Biochemist: What is the starting design, and how does it sit? I have a nanobody and its target, a DUF7793 domain-containing protein from an unclassified Aequorivita.

Target: MERVLETEFCKFWTDGDILYIIYKPIEYLDIDIAKNIVSSRLRFQQGRKQVIFCDTRGIMDSSKIARDYLALEGSILTQKIAIFDDRKFATVMLKYYLFRNVPIVPTAIFTNRDDAITFLRIN

Starting nanobody: QVQLVESGGGLVQSGDSLRLSCTASGRSISDDEVGWYRQAPGKRRELVADIIGDRAFDYADSVKGRFTISRDNTKDTVYLQMNSLKPEDTAVYYCNAVDPEELEDYWGKGTQVTVSS

Here is the predicted structure of the unmutated complex.
């Protein structure tokens, strides 16, 4: 039976080697929320390094320090990250962010869920 | 090829205001992410404020509430309104534009802002 963890901010589950993270509605993602999310993910992973499917559509706004925290501290125990977001402003912002903040692990932005999953399965 | 020209810098006193302008030529930057950065002597270049589309997005904590970034695409110009200037705002201010299609950035040559106490 697949484990599911639901917190105030996210829903987590695993299917095979993919860890799914779905952001709930968050009006403003500050540093405290970012720390909570990373802590919850690490606890859920129980030391297992995984590829990440991350649905960011629930995030309406965020602070720079929170984004930087997620990019650096949020890469712990990750192998590859697919960010799914089909909102135009979000995809544009994420492209600029990744341009300026080169990810530690392979990371890409997708507007199509199947393309994101394919990316995570490619060696 | 885009060229960015900053203007509006100068020597002012603590508490004064200045408005910096970054004007593009060669191509439109209306779709670019545009940011103002600053570099004080002996320090790293830091983001001051940026704008994506018509939306001001990030401000450095040290300038929040005092500085405002805005854009006038009819003039291919991005502004930085700097109010309540402090001596620690002294720096060369640079404009940077990122082409969203090519993921390449372009820098202006900078404009000096000096704030005396």
């Amino acid at each position: 039976m697949e484990r599911v963890l639901e917190t105030e901010f996210c829903k987590f589950w695993t299917d095979g080697d993919i860890l799914y993270i779905i952001y709930k509605p968050i009006e403003y993602l500050d540093i405290d929320i970012a720390k909570n999310i990373v802590s919850s993910r690490l606890r859920f992973q129980q030391g297992r390094k995984q590829v990440i499917f991350c649905d960011t559509r629930g995030i309406m706004d965020s602070s720079k320090i929170a984004r930087d925290y997620l990019a650096l501290e949020g890469s712990i125990l990750t192998q590859k990250i697919a960010i799914f977001d089909d909102r135009k402003f979000a995809t544009v912002m994420l492209k600029y962010y990744l341009f300026r903040n080169v990810p530690i692990v392979p990371t890409a932005i997708f507007t199509n869920r199947d393309d994101a999953i394919t990316f995570l399965r490619i060696n | 090829q885009v060229q960015l020209v900053e203007s509006g810098g100068g020597l002012v006193q603590s508490g004064d205001s200045l408005r910096l302008s970054c004007t593009a030529s060669g191509r439109s930057i209306s779709d670019d992410e545009v940011g103002w950065y600053r570099q004080a002597p002996g320090k790293r270049r830091e983001l001051v404020a940026d704008i994506i589309g018509d939306r001001a997005f990030d401000y450095a904590d040290s300038v929040k509430g005092r500085f405002t970034i805005s854009r006038d695409n009819t003039k291919d110009t991005v502004y930085l309104q700097m109010n309540s200037l402090k001596p620690e705002d002294t720096a060369v201010y640079y404009c940077n534009a990122v082409d969203p299609e090519e993921l390449e950035d372009y820098w202006g040559k900078g404009t000096q802002v000096t704030v005396s106490s």

Structural biologist: Every structure and binding verdict here comes from computation, not experiment. Numbering is sequential along each chain, with no antibody scheme. The binder covers a mostly helical patch. Its D31, E33, I52, V98 and P100 surround target Y96, while its CDR2 lies against target F89 and M93 and its CDR3 against target F99. Binder E33, Y37 and N96 make polar contacts with target R100, and binder D58 pairs with target R67.

Biochemist: How does E33A, in the binder's CDR1, look for binding?

Structural biologist: Promising: predicted binding improves, and this becomes the current lead. The glutamate has a salt bridge to target R100 and a backbone hydrogen bond to target Y96. Alanine keeps only the packing against Y96. Binder D31 and P100 also lose that tyrosine, but binder D50 now hydrogen-bonds to it and binder I52 reaches target V92. A small side chain may let the ring settle better.

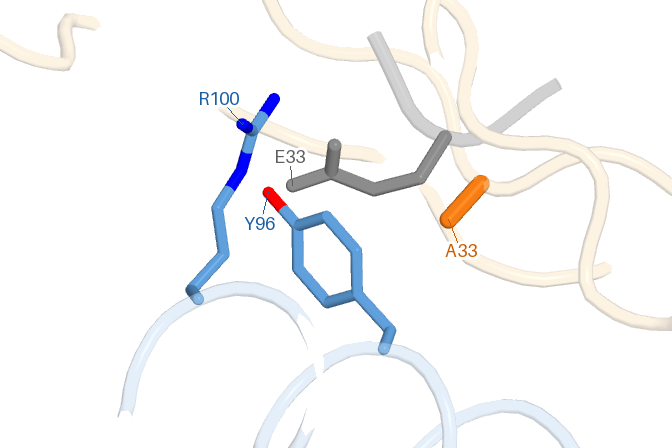
E33A beside target Y96 and R100, with the old side chain gray, the new one orange and target residues blue. Only one of the repeated predictions is pictured each time, with dashes for its possible hydrogen bonds; some don't hold up in repeat predictions, and the text doesn't count them.

Biochemist: Does A33M give the target a stronger partner than the current lead?

Structural biologist: No, a weaker one is predicted. Alanine rests against target Y96, whereas the methionine variant has no reliable pose. Crowding is plausible, but there are no trustworthy contacts to confirm it.

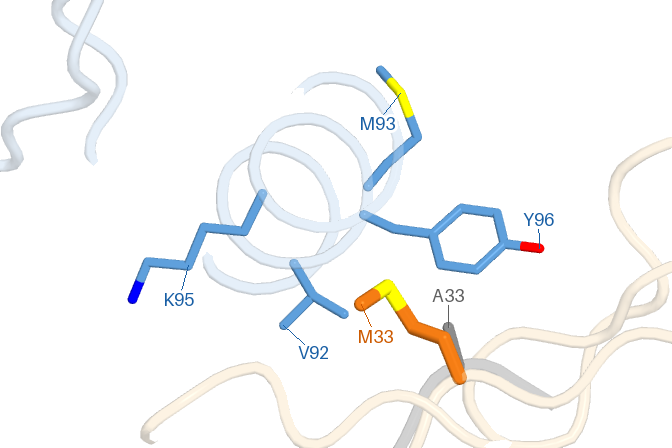
A33M with target V92, M93, K95 and Y96.

Biochemist: Does E101D, in CDR3, weaken or strengthen the association?

Structural biologist: Neither, in the prediction, so the glutamate stays. In the lead it forms a salt bridge with target K95, which the shorter aspartate hardly reaches. Binder L103 picks up K95, and binder F57 loses target F89. That salt bridge seems dispensable.

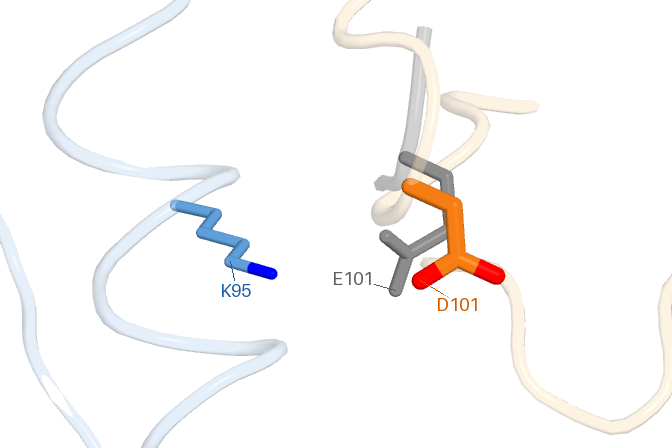
E101D with target K95.

Biochemist: What is the outlook for V98D, also in CDR3?

Structural biologist: Very poor; predicted binding deteriorates sharply. Valine packs against target Y96 and F99, and with aspartate no dependable pose emerges. The likely cost is shedding water from a charged group to place it against aromatic rings.

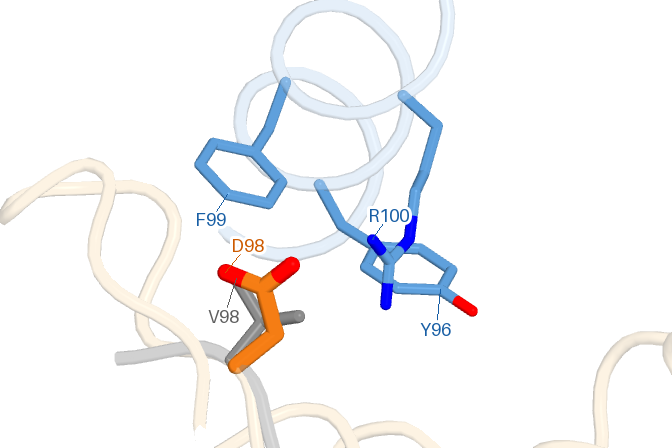
V98D laid onto the earlier design's pose, with target Y96, F99 and R100.

Biochemist: Does L103R, further along that loop, make a stronger partner?

Structural biologist: No, an equivalent one by prediction, and it is not kept. Leucine lies against target F99, while arginine only grazes target D61, F89 and M93. The whole binder sits differently, so this says little about arginine in the original pose.

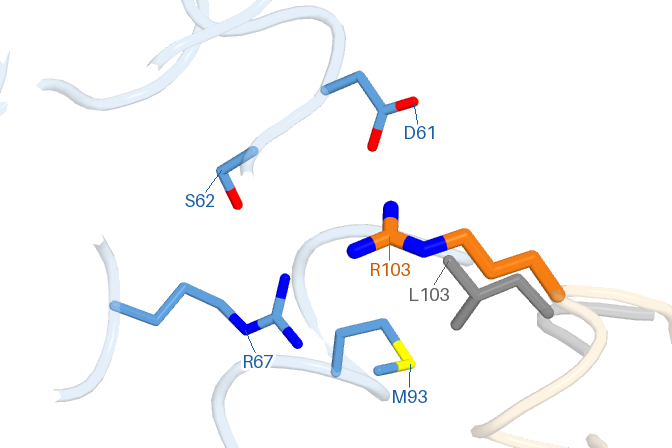
L103R, with the old binder laid onto the new pose, near target D61, S62, R67 and M93.

Biochemist: Does N96Y, at the base of CDR3, loosen or tighten the association?

Structural biologist: It is predicted to loosen it greatly. The binder's asparagine hydrogen-bonds to target R100, and the tyrosine variant cannot be placed with confidence. A large ring probably does not fit where the small amide does.

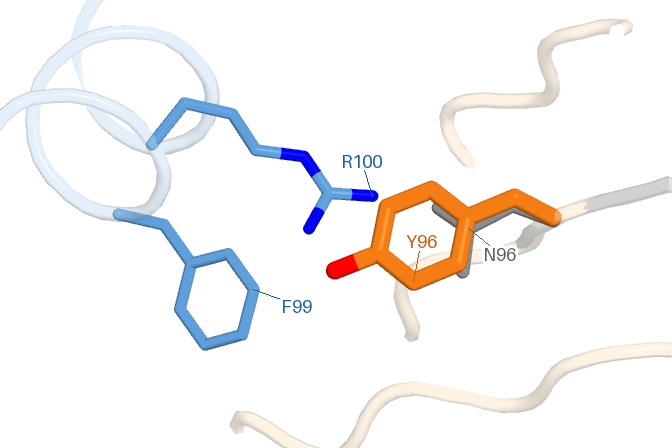
N96Y laid onto the earlier design's pose, with target F99 and R100.

Biochemist: How does N96Q look?

Structural biologist: Poor; computed binding deteriorates. Glutamine keeps the amide but loses the hydrogen bond to target R100, just brushing target Y96 and F99. The salt bridge that R100 makes in the lead also shifts from binder D105 to binder D50. Both swaps here suggest that asparagine's short reach matters.

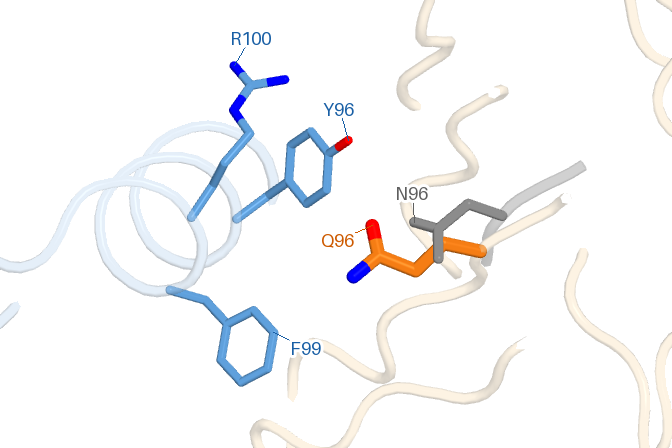
N96Q with target Y96, F99 and R100.

Biochemist: Does P100I, in CDR3, give the target a stronger partner?

Structural biologist: Yes, a stronger one is predicted, and it becomes the current lead. The binder's proline packs only against target V92, while isoleucine touches V92, K95 and Y96. Its branched hydrocarbon probably covers more of the helix, since even lysine offers a nonpolar stem.

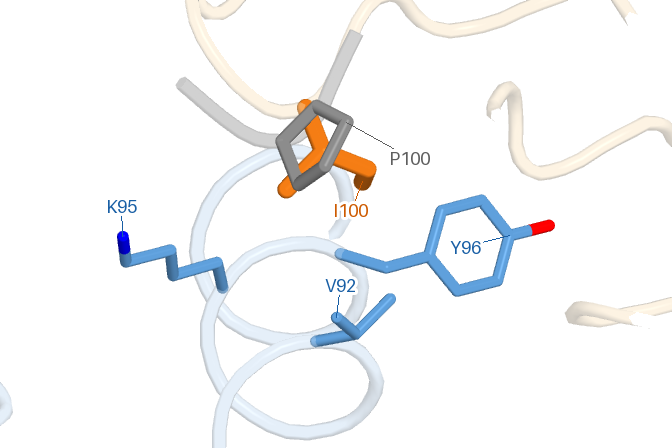
P100I with target V92, K95 and Y96.

Biochemist: Does D50W, in CDR2, weaken or strengthen the association?

Structural biologist: It weakens it greatly in the model. Tryptophan packs against target M93 and Y96 but gives up aspartate's hydrogen bond to Y96. Binder Y37 switches from target R100 to Y96, binder I52 loses Y96, and binder F57 loses target R67. A new hydrogen bond from binder R55 to the backbone of target M60 does not compensate. The bulky ring appears to disturb its neighbors.

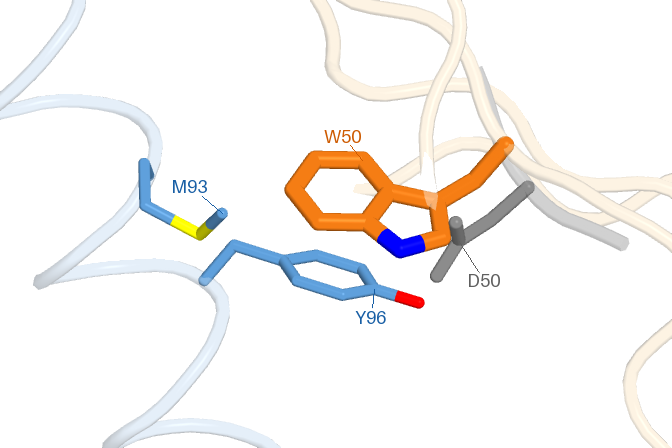
D50W with target M93 and Y96.

Biochemist: How does D50Q+L103G+D105E look?

Structural biologist: Promising: predicted binding improves, and all three swaps enter the current lead. Binder Q50 retains the hydrogen bond and packing with target Y96. Binder E105, like the aspartate, touches target F99 and pairs with target R100, while G103 gives up most of leucine's contact with F99. Elsewhere, binder L47 gains target K64 and binder E101 bridges to target K95, though binder F57 loses target R67 and binder I100 loses target V92. The polar contacts may sit more comfortably, but no single swap can take the credit.

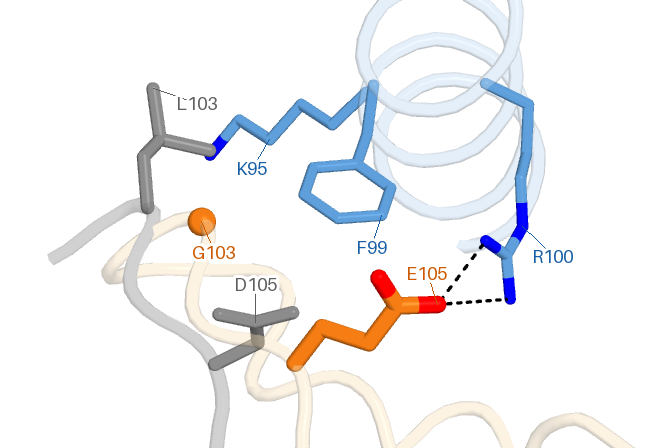
The D105E and L103G swaps with target K95, F99 and R100.

Biochemist: Does E101Y make a stronger partner than that lead?

Structural biologist: No, the prediction is an equivalent one, so the lead stands. Tyrosine trades the salt bridge to target K95 for packing against it, and binder R55 gains polar contacts with target M60 and D61. As with aspartate, the position looks tolerant.

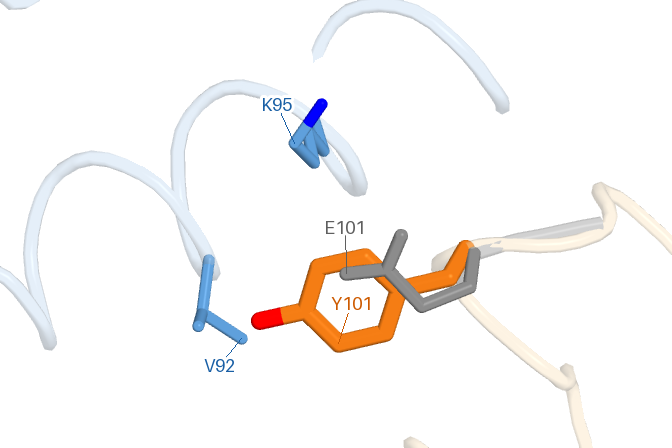
E101Y with target V92 and K95.

Biochemist: On this lead, does A33M weaken or strengthen the association?

Structural biologist: It is predicted to weaken it. Methionine adds target M93 to alanine's contact with target Y96, but binder I52 loses both and moves to target V92. Binder D58 also slips off target K64. The longer side chain seems to compete for space that I52 uses well.

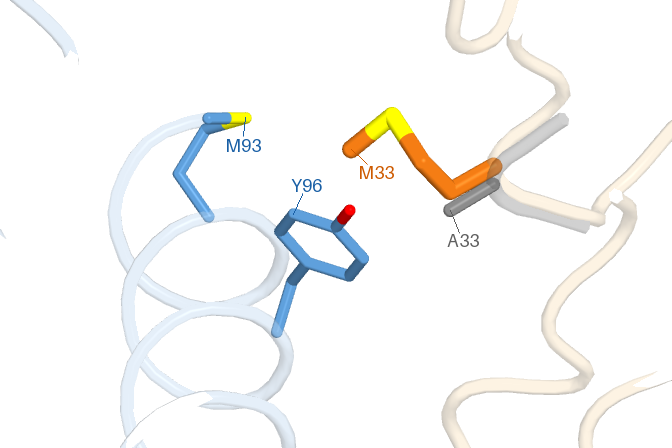
A33M with target M93 and Y96.

Biochemist: What about G103Y?

Structural biologist: Poor; modelled binding deteriorates. Tyrosine packs against target F99, which glycine scarcely touches, so the contacts do not explain the loss. Glycine's backbone freedom might suit this loop, but that is a guess.

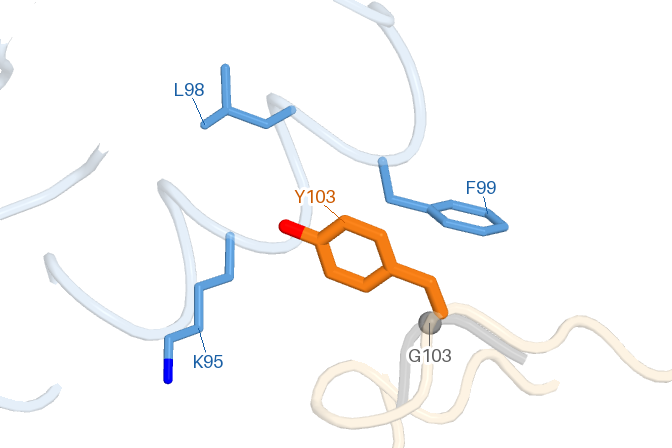
G103Y with target K95, L98 and F99.

Biochemist: Does I52M, in CDR2, give the target a stronger partner?

Structural biologist: No, a weaker one is expected. Methionine keeps isoleucine's contacts with target F89, M93 and Y96 and adds V92. A flexible chain may cost more to hold still than a compact, branched one, though the contacts alone show no defect.

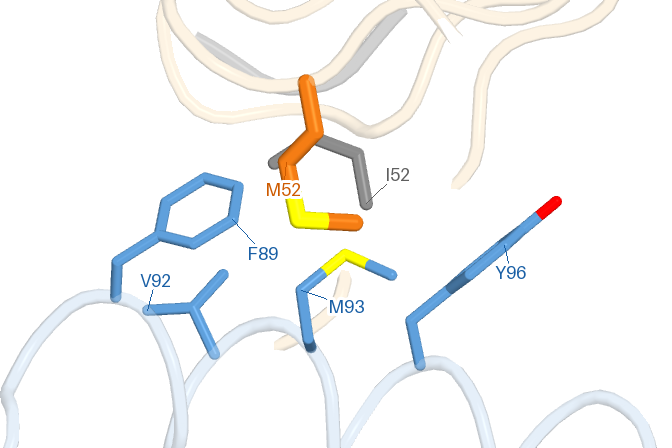
I52M with target F89, V92, M93 and Y96.

Biochemist: Does I52Y loosen or tighten the association?

Structural biologist: It loosens it greatly, by prediction. Tyrosine leaves target M93 and Y96 and lies against target K88, F89 and V92. Binder Y37 gains a hydrogen bond to target Y96 and binder F57 reaches F89, but binder D58 loses target K64. The ring seems too large for isoleucine's niche.

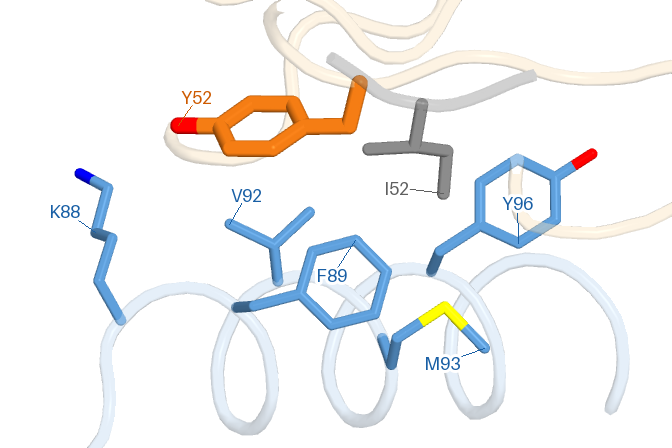
I52Y with target K88, F89, V92, M93 and Y96.

Biochemist: How does D58W, also in CDR2, look?

Structural biologist: Very poor; predicted binding falls steeply. Aspartate packs against target K64 and forms a salt bridge with target R67. Tryptophan makes no lasting contact, and binder L47 loses K64 too. This positively charged edge probably needs an acidic partner.

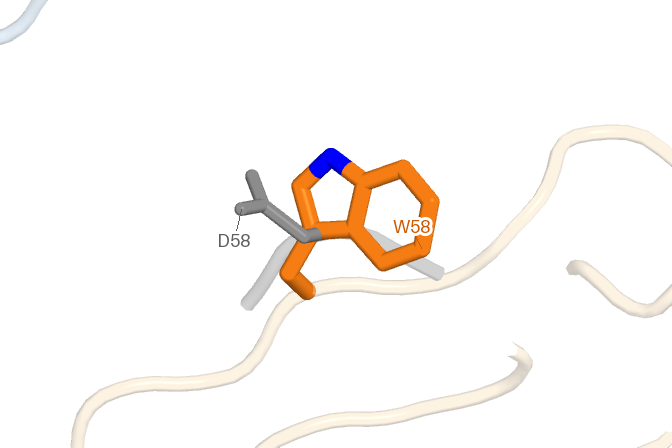
D58W, with the old binder laid onto the new pose and no target residue close enough to draw.

Biochemist: Does V98I+G103Y+E104F make a stronger partner?

Structural biologist: No, a far weaker one is predicted. Binder I98 touches target Y96 and F99 as valine does, and Y103 packs against F99. Binder F104 loses even glutamate's faint contact with F99. G103Y is unfavorable alone, but the contacts do not explain the larger drop, and the other two swaps cannot be judged separately.

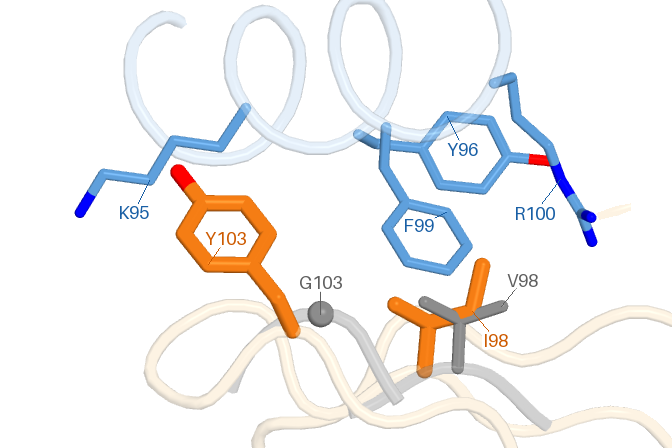
The V98I and G103Y swaps with target K95, Y96, F99 and R100.

Biochemist: Which design comes out best overall?

Structural biologist: The one carrying E33A+D50Q+P100I+L103G+D105E. Its modelled interface is confident, and it is predicted to bind far better than the start.

Final nanobody: QVQLVESGGGLVQSGDSLRLSCTASGRSISDDAVGWYRQAPGKRRELVAQIIGDRAFDYADSVKGRFTISRDNTKDTVYLQMNSLKPEDTAVYYCNAVDIEEGEEYWGKGTQVTVSS

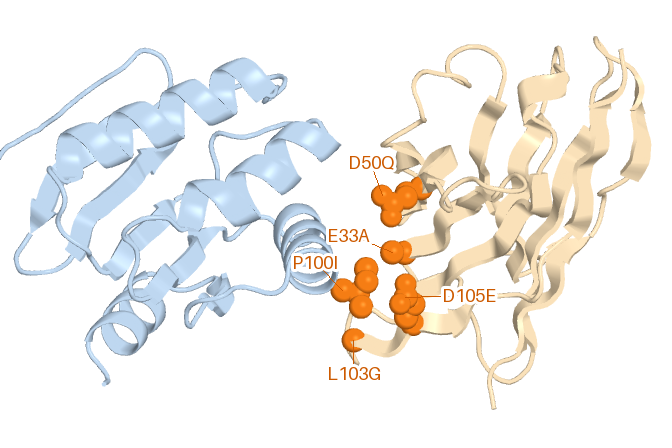
The final complex, with the target pale blue, the binder pale orange and side chains that differ from the start as orange spheres.

Biochemist: So what does this target want from a binder?

Structural biologist: The predictions favor a close fit around target Y96 and its helical neighbors. On the binder, that means a small alanine at 33, branched nonpolar side chains at 52, 98 and 100, and a modest hydrogen-bonding residue at 50. Target R100 is met by binder Y37, the short amide of N96 and an acid at 105, while target K64 and R67 favor aspartate at binder position 58. Binder position 101 is forgiving, and glycine does better than tyrosine at 103.

The predictions argue against an acid at binder position 98, methionine at 33 or 52, a longer amide at 96, and large aromatic rings at 50, 52, 58 or 96. Extra contact is no guarantee of better predicted binding, especially when it displaces a well-placed neighbor.